# Fitting a nanobody to a Nudix hydrolase surface

How does a binder grip a surface where oily side chains lie among acids and bases? Covering nonpolar groups is favorable, but stripping water from a charge is costly. This site, on a Nudix hydrolase domain-containing protein from the Patescibacteria group, poses that problem across helix, strand and loop.

Target: MAEKLFNEPVTKIVDAYDLFDNIHQRELKNFKFRPSAYGILREGNKVLFKRHPAIKKYDLPGGGIELDETITDGLIREFMEETGLMIKVGKLISVEDTYFTYNGEDAHGILIFYEVEKISGELTPNGEDSVDVKFRDIDSLAQENVHRSCWNIITLIKMKKGA

Starting nanobody: QVQLQESGGGLVQPGGSLRLSCAASGFTSRISFMGWFRQAPGKEREFVAASLSKSGLTNYADSVKGRFTISTDNAKNTVYLQMNSLNSGDTAVYYCAALVRLSGSGLGGEFKEYWGQGTQVTVSS

A model of the two together, with the target as the first chain:
Amino acid sequence: MAEKLFNEPVTKIVDAYDLFDNIHQRELKNFKFRPSAYGILREGNKVLFKRHPAIKKYDLPGGGIELDETITDGLIREFMEETGLMIKVGKLISVEDTYFTYNGEDAHGILIFYEVEKISGELTPNGEDSVDVKFRDIDSLAQENVHRSCWNIITLIKMKKGA
Amino acid sequence: QVQLQESGGGLVQPGGSLRLSCAASGFTSRISFMGWFRQAPGKEREFVAASLSKSGLTNYADSVKGRFTISTDNAKNTVYLQMNSLNSGDTAVYYCAALVRLSGSGLGGEFKEYWGQGTQVTVSS
Repeated sequence: MAEKLFNEPVTKIVDAYDLFDNIHQRELKNFKFRPSAYGILREGNKVLFKRHPAIKKYDLPGGGIELDETITDGLIREFMEETGLMIKVGKLISVEDTYFTYNGEDAHGILIFYEVEKISGELTPNGEDSVDVKFRDIDSLAQENVHRSCWNIITLIKMKKGA
Repeated sequence: QVQLQESGGGLVQPGGSLRLSCAASGFTSRISFMGWFRQAPGKEREFVAASLSKSGLTNYADSVKGRFTISTDNAKNTVYLQMNSLNSGDTAVYYCAALVRLSGSGLGGEFKEYWGQGTQVTVSS
């Protein structure tokens, strides 16, 4: 009896966000971990943002880490793909997680946020996932126009600036 | 430690071509990208082209797009810059550069830039 209970699958439901921040209840057993890294590139009070054409919200450059690359090399690659800039990765700011779902894929996202510094390059967005890549004043951003995953980081940056 | 050696510079007429090479040696397994920069007399060093070591993704300065091509031979840890349709504005010392990860963990942002000694490219005026 006890061994049978321990061998039964434990199903847990979590709230997962889709690309448009709608919440879906999803079975956790179908989720996979998805590590990703994002870069905060500053020019004074401005931070570089991208915007996916489908969701129209500002997001930080970055993305998924492939199995065959280090975290920081993945960030460098994603940053160049999305912005055309070559960067070096600086201080780790935060690690966050979230449950998300998109196109039938359920993921437990591990989101890693770094300060980054521009080494070279000119802004040349790829046009597929990033349409509007531009430095924006963080004091002028409205929460509804910023992707949920990076709003907390923007708030943290503002708090450190005020301290 | 990474050492970079450039070659292939020289004197060329306007409209001509040159091919630069840069061979990397030392701890080359941690190179994140290699690229080319140039510096004309009295000017700041400026970006020309770069290639990411893993993916092969490339990026170019606007002033050289369509004329210059960066390529790599990963077996030899060598990057090349094919320069076509050269003009007097391309006259400079060209430097090879590599960005090298200092930490094996991939968690931190510890990198070091390594630079070659430079090779002169002169386009006749």

Every structure and outcome here is computed by a predictive model that scores the interface; nothing is measured. Each trial alters the reference, the best design so far. Replacements are always in the nanobody, which is numbered sequentially rather than by an antibody scheme.

## Trial 1: F111W

Q: The starting design has no reliable pose, so its contacts are unknown. What happens when Phe111 in CDR3 becomes tryptophan?

A: The variant is inferior by the score. It too lacks a reliable pose, leaving no contacts to explain why.

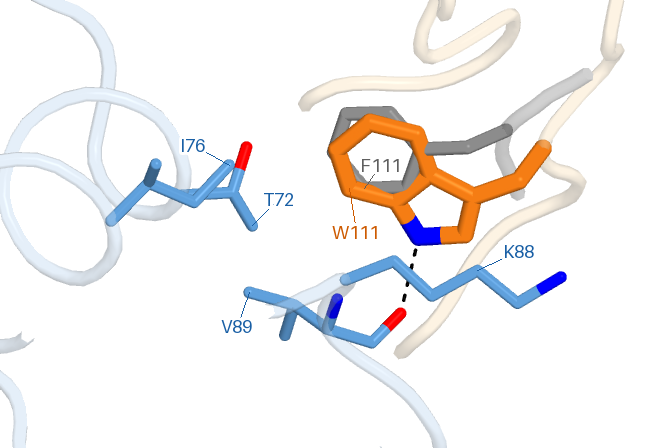
F111W near Thr72, Ile76, Lys88 and Val89, with the old side chain gray, the new one orange and target residues blue. Only one of the repeated predictions is pictured each time, with dashes for its possible hydrogen bonds; a bond that most other predictions lack is treated as absent in the text.

## Trial 2: E113I

Q: Glu113, also in CDR3, has no known partner. How does isoleucine fare there?

A: It is superior by the score, and E113I enters the reference. A credible pose emerges with Ile113 against target Ile119, a nonpolar neighbor that probably suits hydrocarbon better than a carboxylate.

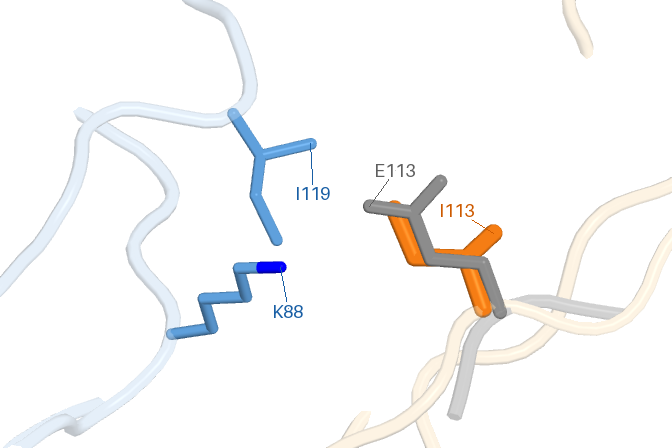
E113I with target Lys88 and Ile119.

## Trial 3: L52G

Q: Leu52 in CDR2 rests on the target's helical Arg77 and Met80. What if its side chain is removed?

A: By the score, the result is far inferior. The pose becomes uncertain, plausibly because glycine cannot cover the methionine or the arginine's hydrocarbon stem.

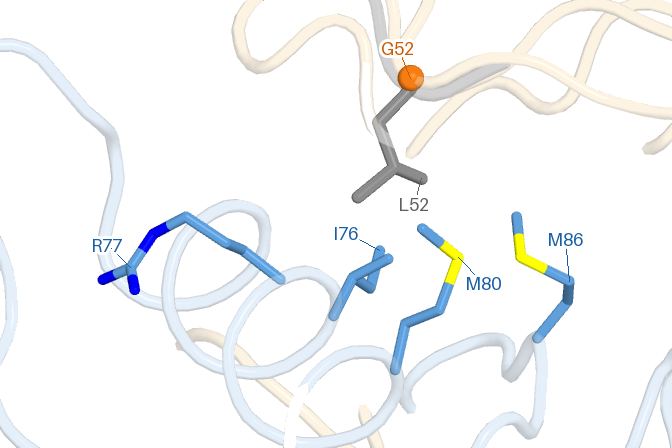
L52G laid onto the earlier pose, with target Ile76, Arg77, Met80 and Met86.

## Trial 4: K54R

Q: Lys54 in CDR2 only grazes target Asp68. How does arginine compare?

A: It proves far inferior, and no dependable pose remains. The charge is unchanged, and so faint a contact does not explain the loss.

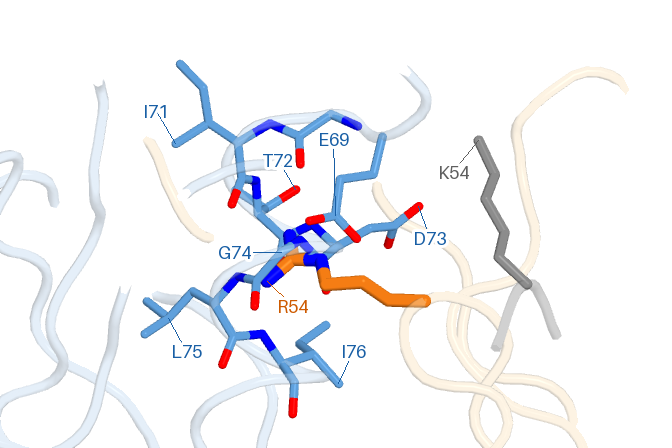
K54R laid onto the earlier pose, near target Glu69, Thr70, Thr72 and Asp73.

## Trial 5: L57N+F111N

Q: Leu57 in CDR2 lies on target Met80 and Glu81, and Phe111 on target Thr72, Ile76, Lys88 and Val89. What if both become asparagine?

A: The pair is far inferior by the score, with no settled pose. Small amides probably replace this nonpolar packing poorly, though their shares cannot be separated.

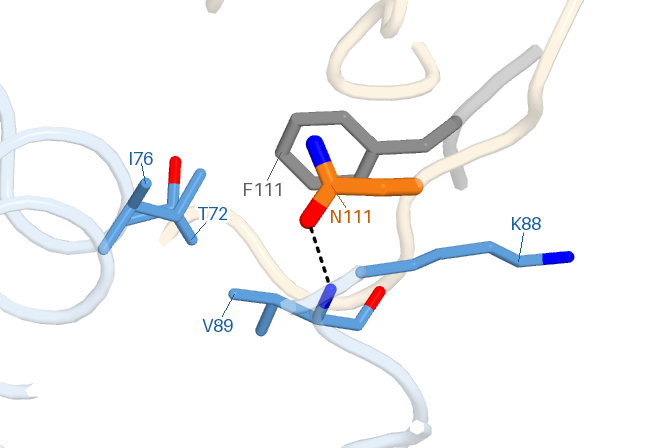
F111N with target Thr72, Ile76, Lys88 and Val89.

## Trial 6: E110M

Q: Glu110 in CDR3 brushes target Val89. What does methionine do here?

A: The score marks it far inferior, and the model cannot place the binder with confidence. The contacts offer no reason, but a nonpolar neighbor evidently does not guarantee that a nonpolar replacement helps.

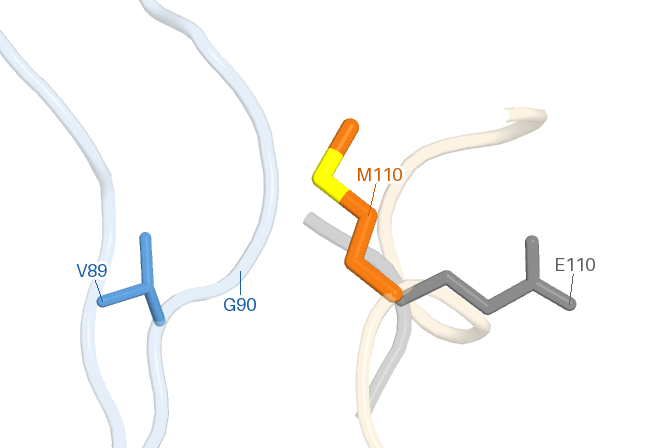
E110M laid onto the earlier pose, with target Val89 and Gly90.

## Trial 7: F33W+A50L

Q: Phe33 in CDR1 contacts target Met86 and Ile119, while Ala50 in CDR2 also meets Met86. What follows from enlarging both?

A: A far inferior design follows, without a trustworthy pose. Crowding around target Met86 is plausible, and either replacement could be responsible.

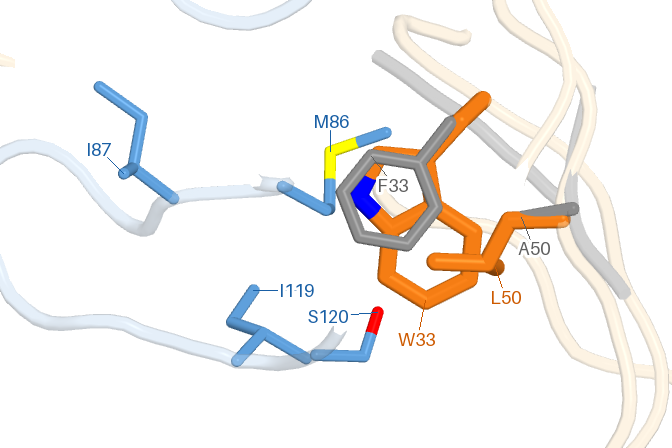
F33W+A50L with target Met86, Ile87, Ile119 and Ser120.

## Trial 8: I113Y

Q: Ile113 sits against target Ile119. How does tyrosine serve in its place?

A: Tyrosine is far inferior by the score, and the pose is no longer dependable. The spot seems to prefer a compact aliphatic group to a long ring with a polar tip.

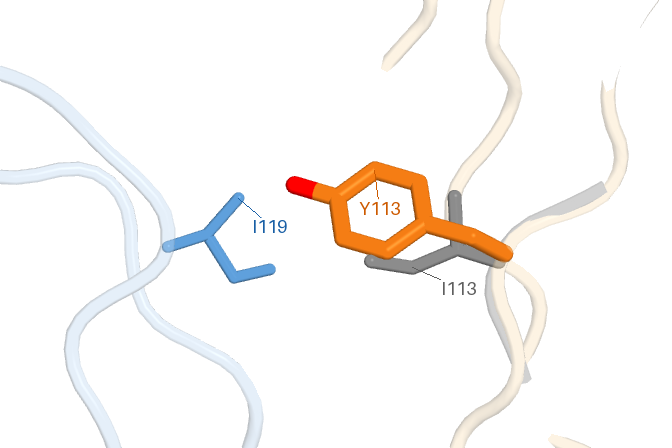
I113Y laid onto the earlier pose, with target Ile119.

## Trial 9: N59K+F111G

Q: Asn59 in CDR2 touches target Met80 and hydrogen-bonds to the target backbone at Gly84; Phe111 covers the patch around target Ile76 and Val89. What do lysine and glycine, respectively, bring?

A: Together they are far inferior, yielding no credible pose. Losing the amide, losing the ring, or both could account for it.

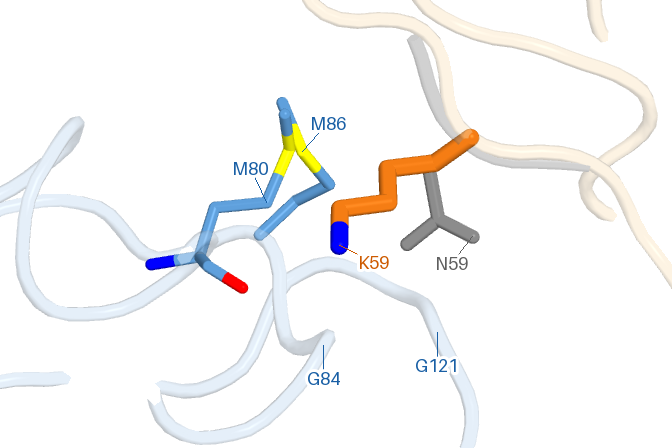
N59K laid onto the earlier pose, with target Met80, Gly84, Met86 and Gly121.

## Trial 10: G104D+K112E

Q: Neither Gly104 nor Lys112 in CDR3 keeps steady contact with the target. Does making both acidic matter?

A: The pair is superior by the score and joins the reference. Neither new residue holds a steady contact, but binder Arg101 gains a salt bridge with target Asp73. The effect may be indirect, through loop shape or charge, and neither replacement can claim it alone.

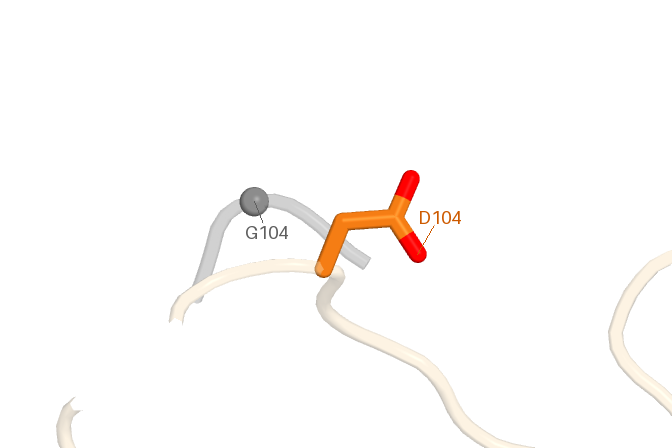
G104D, with the old binder laid onto the new pose and no target residue close enough to draw.

## Trial 11: L52F

Q: In this reference, Leu52 contacts target Arg77, Met80 and Met86. What about phenylalanine?

A: By the score it is far inferior, and the pose turns uncertain. Since glycine also fared badly, this position probably needs leucine's size and shape.

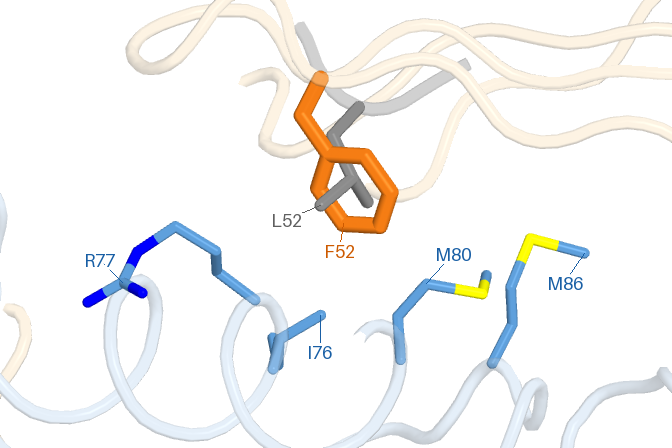
L52F with target Ile76, Arg77, Met80 and Met86.

## Trial 12: L57Y+L107F

Q: Leu57 leans on target Met80 and Glu81, and Leu107 in CDR3 shares a backbone hydrogen bond with target Leu92. What if both turn aromatic?

A: The combination is inferior by the score. Tyr57 keeps only target Glu81, and Phe107 has no steady partner. Binder Asn59 gains packing on target Gly84, but binder Asp62 nears the like-charged target Glu122. Lost contacts and repulsion may both contribute.

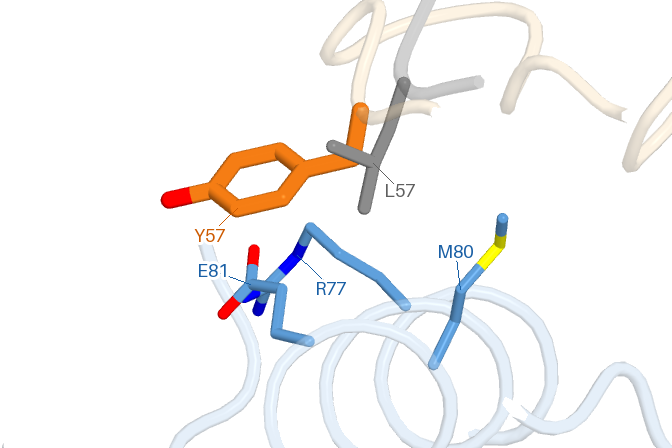
L57Y with target Arg77, Met80 and Glu81.

## Trial 13: E112K+I113E

Q: Glu112 has no steady partner, and Ile113 lies on target Ile119. What happens when both revert to their starting residues?

A: The reversion is inferior. Glu113 forms a salt bridge with target Lys88 in place of the Ile119 contact, Lys112 has no steady partner, and binder Lys54 loses a salt bridge with target Asp68. As in trial 2, nonpolar packing seems preferable at 113, though this pair does not isolate it.

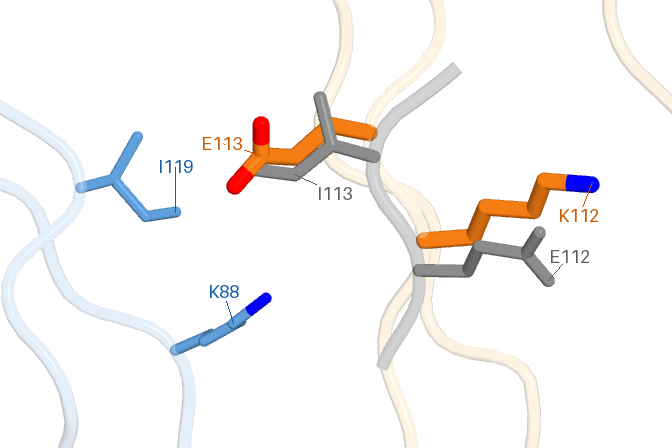
E112K+I113E with target Lys88 and Ile119.

## Trial 14: G108V

Q: Gly108 in CDR3 skims target Gly90 and Tyr114. What does valine change?

A: Valine is superior by the score and is carried forward. It merely grazes target Thr72, but binder Gly106 now hydrogen-bonds to Thr72, including backbone to backbone, instead of to target Tyr114. The binder's Lys54 and Arg101 salt bridges disappear. Valine's restricted backbone may settle the loop into a better arrangement.

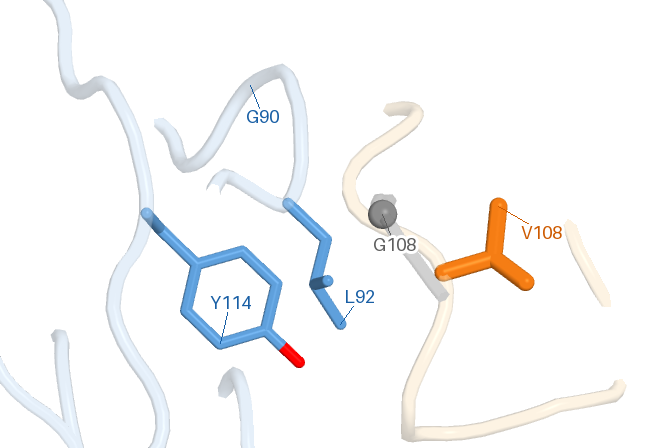
G108V with target Gly90, Leu92 and Tyr114.

## Trial 15: N59M

Q: Asn59 still touches target Met80 and bonds to the target's Gly84 backbone. How does methionine compare?

A: The score rates it inferior. Met59 contacts target Met80, Gly84 and Met86, and binder Arg101 regains its salt bridge with target Asp73, but the hydrogen bond is gone. That polar link apparently outweighs the extra packing.

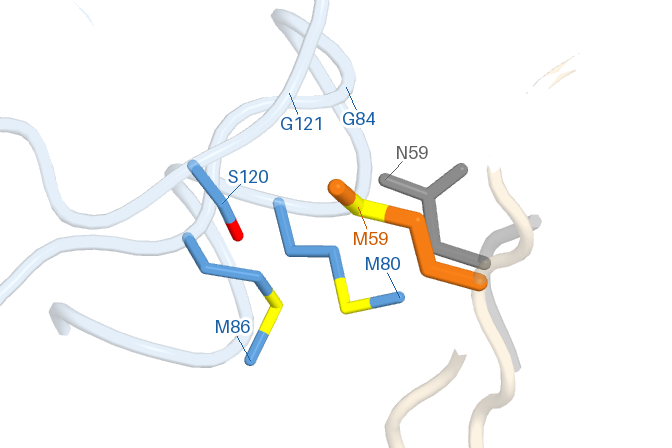
N59M with target Met80, Gly84, Met86, Ser120 and Gly121.

## Trial 16: G109M

Q: Gly109 in CDR3 lightly touches target Thr72, Val89, Gly90 and Tyr114. What does a methionine side chain do there?

A: It makes the design far inferior by the score. Met109 packs against target Thr72, Val89 and Tyr114, and the Arg101 salt bridge returns. However, binder Gly106 loses its bonds to Thr72, and binder Phe47 leaves target Met86. The added bulk probably displaces the loop.

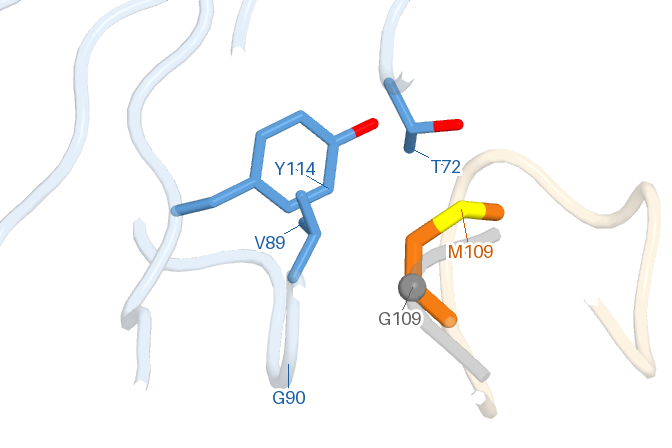
G109M with target Thr72, Val89, Gly90 and Tyr114.

## Trial 17: R101T

Q: Arg101 in CDR3 makes only glancing contact with target Thr70 and Thr72. What if it becomes threonine?

A: The variant is far inferior. Thr101 grazes target Asp73; binder Arg30 and Lys54 gain salt bridges with target Asp73 and Asp68, respectively; and binder Phe47 reaches target Gly121. Yet binder Gly106 again loses its bonds to Thr72, suggesting that arginine supports the loop's arrangement.

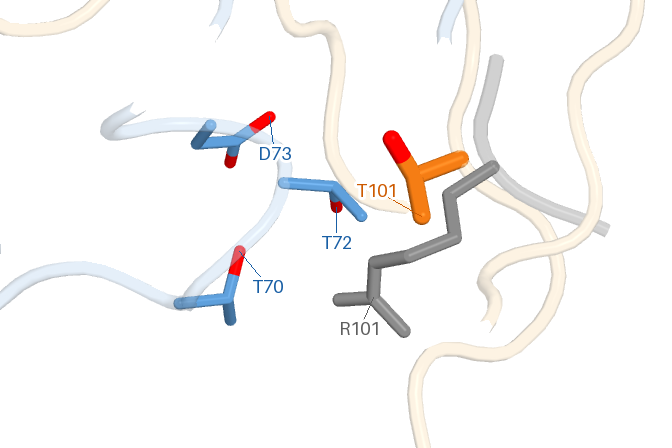
R101T with target Thr70, Thr72 and Asp73.

## What this target wants

The best design comes from trial 14 and carries G104D+G108V+K112E+E113I. It is far superior to the start by the score, although its predicted interface is only moderately confident.

Final nanobody: QVQLQESGGGLVQPGGSLRLSCAASGFTSRISFMGWFRQAPGKEREFVAASLSKSGLTNYADSVKGRFTISTDNAKNTVYLQMNSLNSGDTAVYYCAALVRLSDSGLVGEFEIYWGQGTQVTVSS

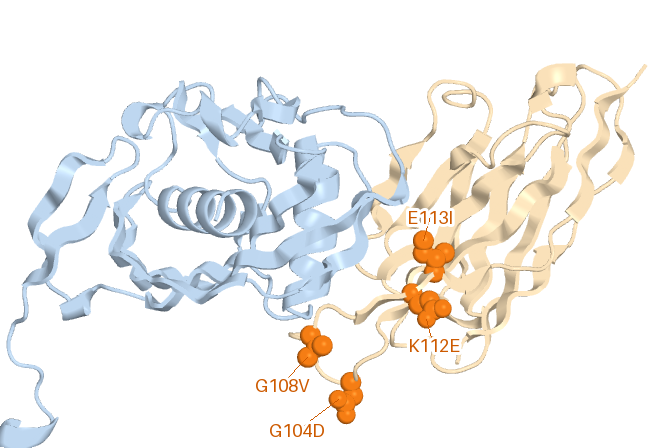
The final complex, with the target pale blue, the binder pale orange and side chains differing from the start as orange spheres.

The predictions favor closely fitted nonpolar side chains. Binder Leu52 and Leu57 cover target Met80. Binder Phe33, Ala50 and framework Phe47 surround target Met86, with framework Phe37 on target Ser120. Binder Leu99 and Ile113 meet target Ile119, and Phe111 covers target Thr72, Ile76 and Val89. Several of these positions were changed only in pairs, or never.

The modelled polar anchors are binder Ser32 to target Asp73, Asn59 to the target's Gly84 backbone, and the Gly106 and Leu107 backbones to target Thr72 and Tyr114. The predictions also favor keeping binder Lys54, Arg101, Val108, Gly109, Glu110 and the acidic pair at 104 and 112, despite little direct contact.

They disfavor larger rings at binder positions 52, 111 and 113, glycine at 52, bulk at 109, and trading the anchoring hydrogen bonds for extra packing or salt bridges.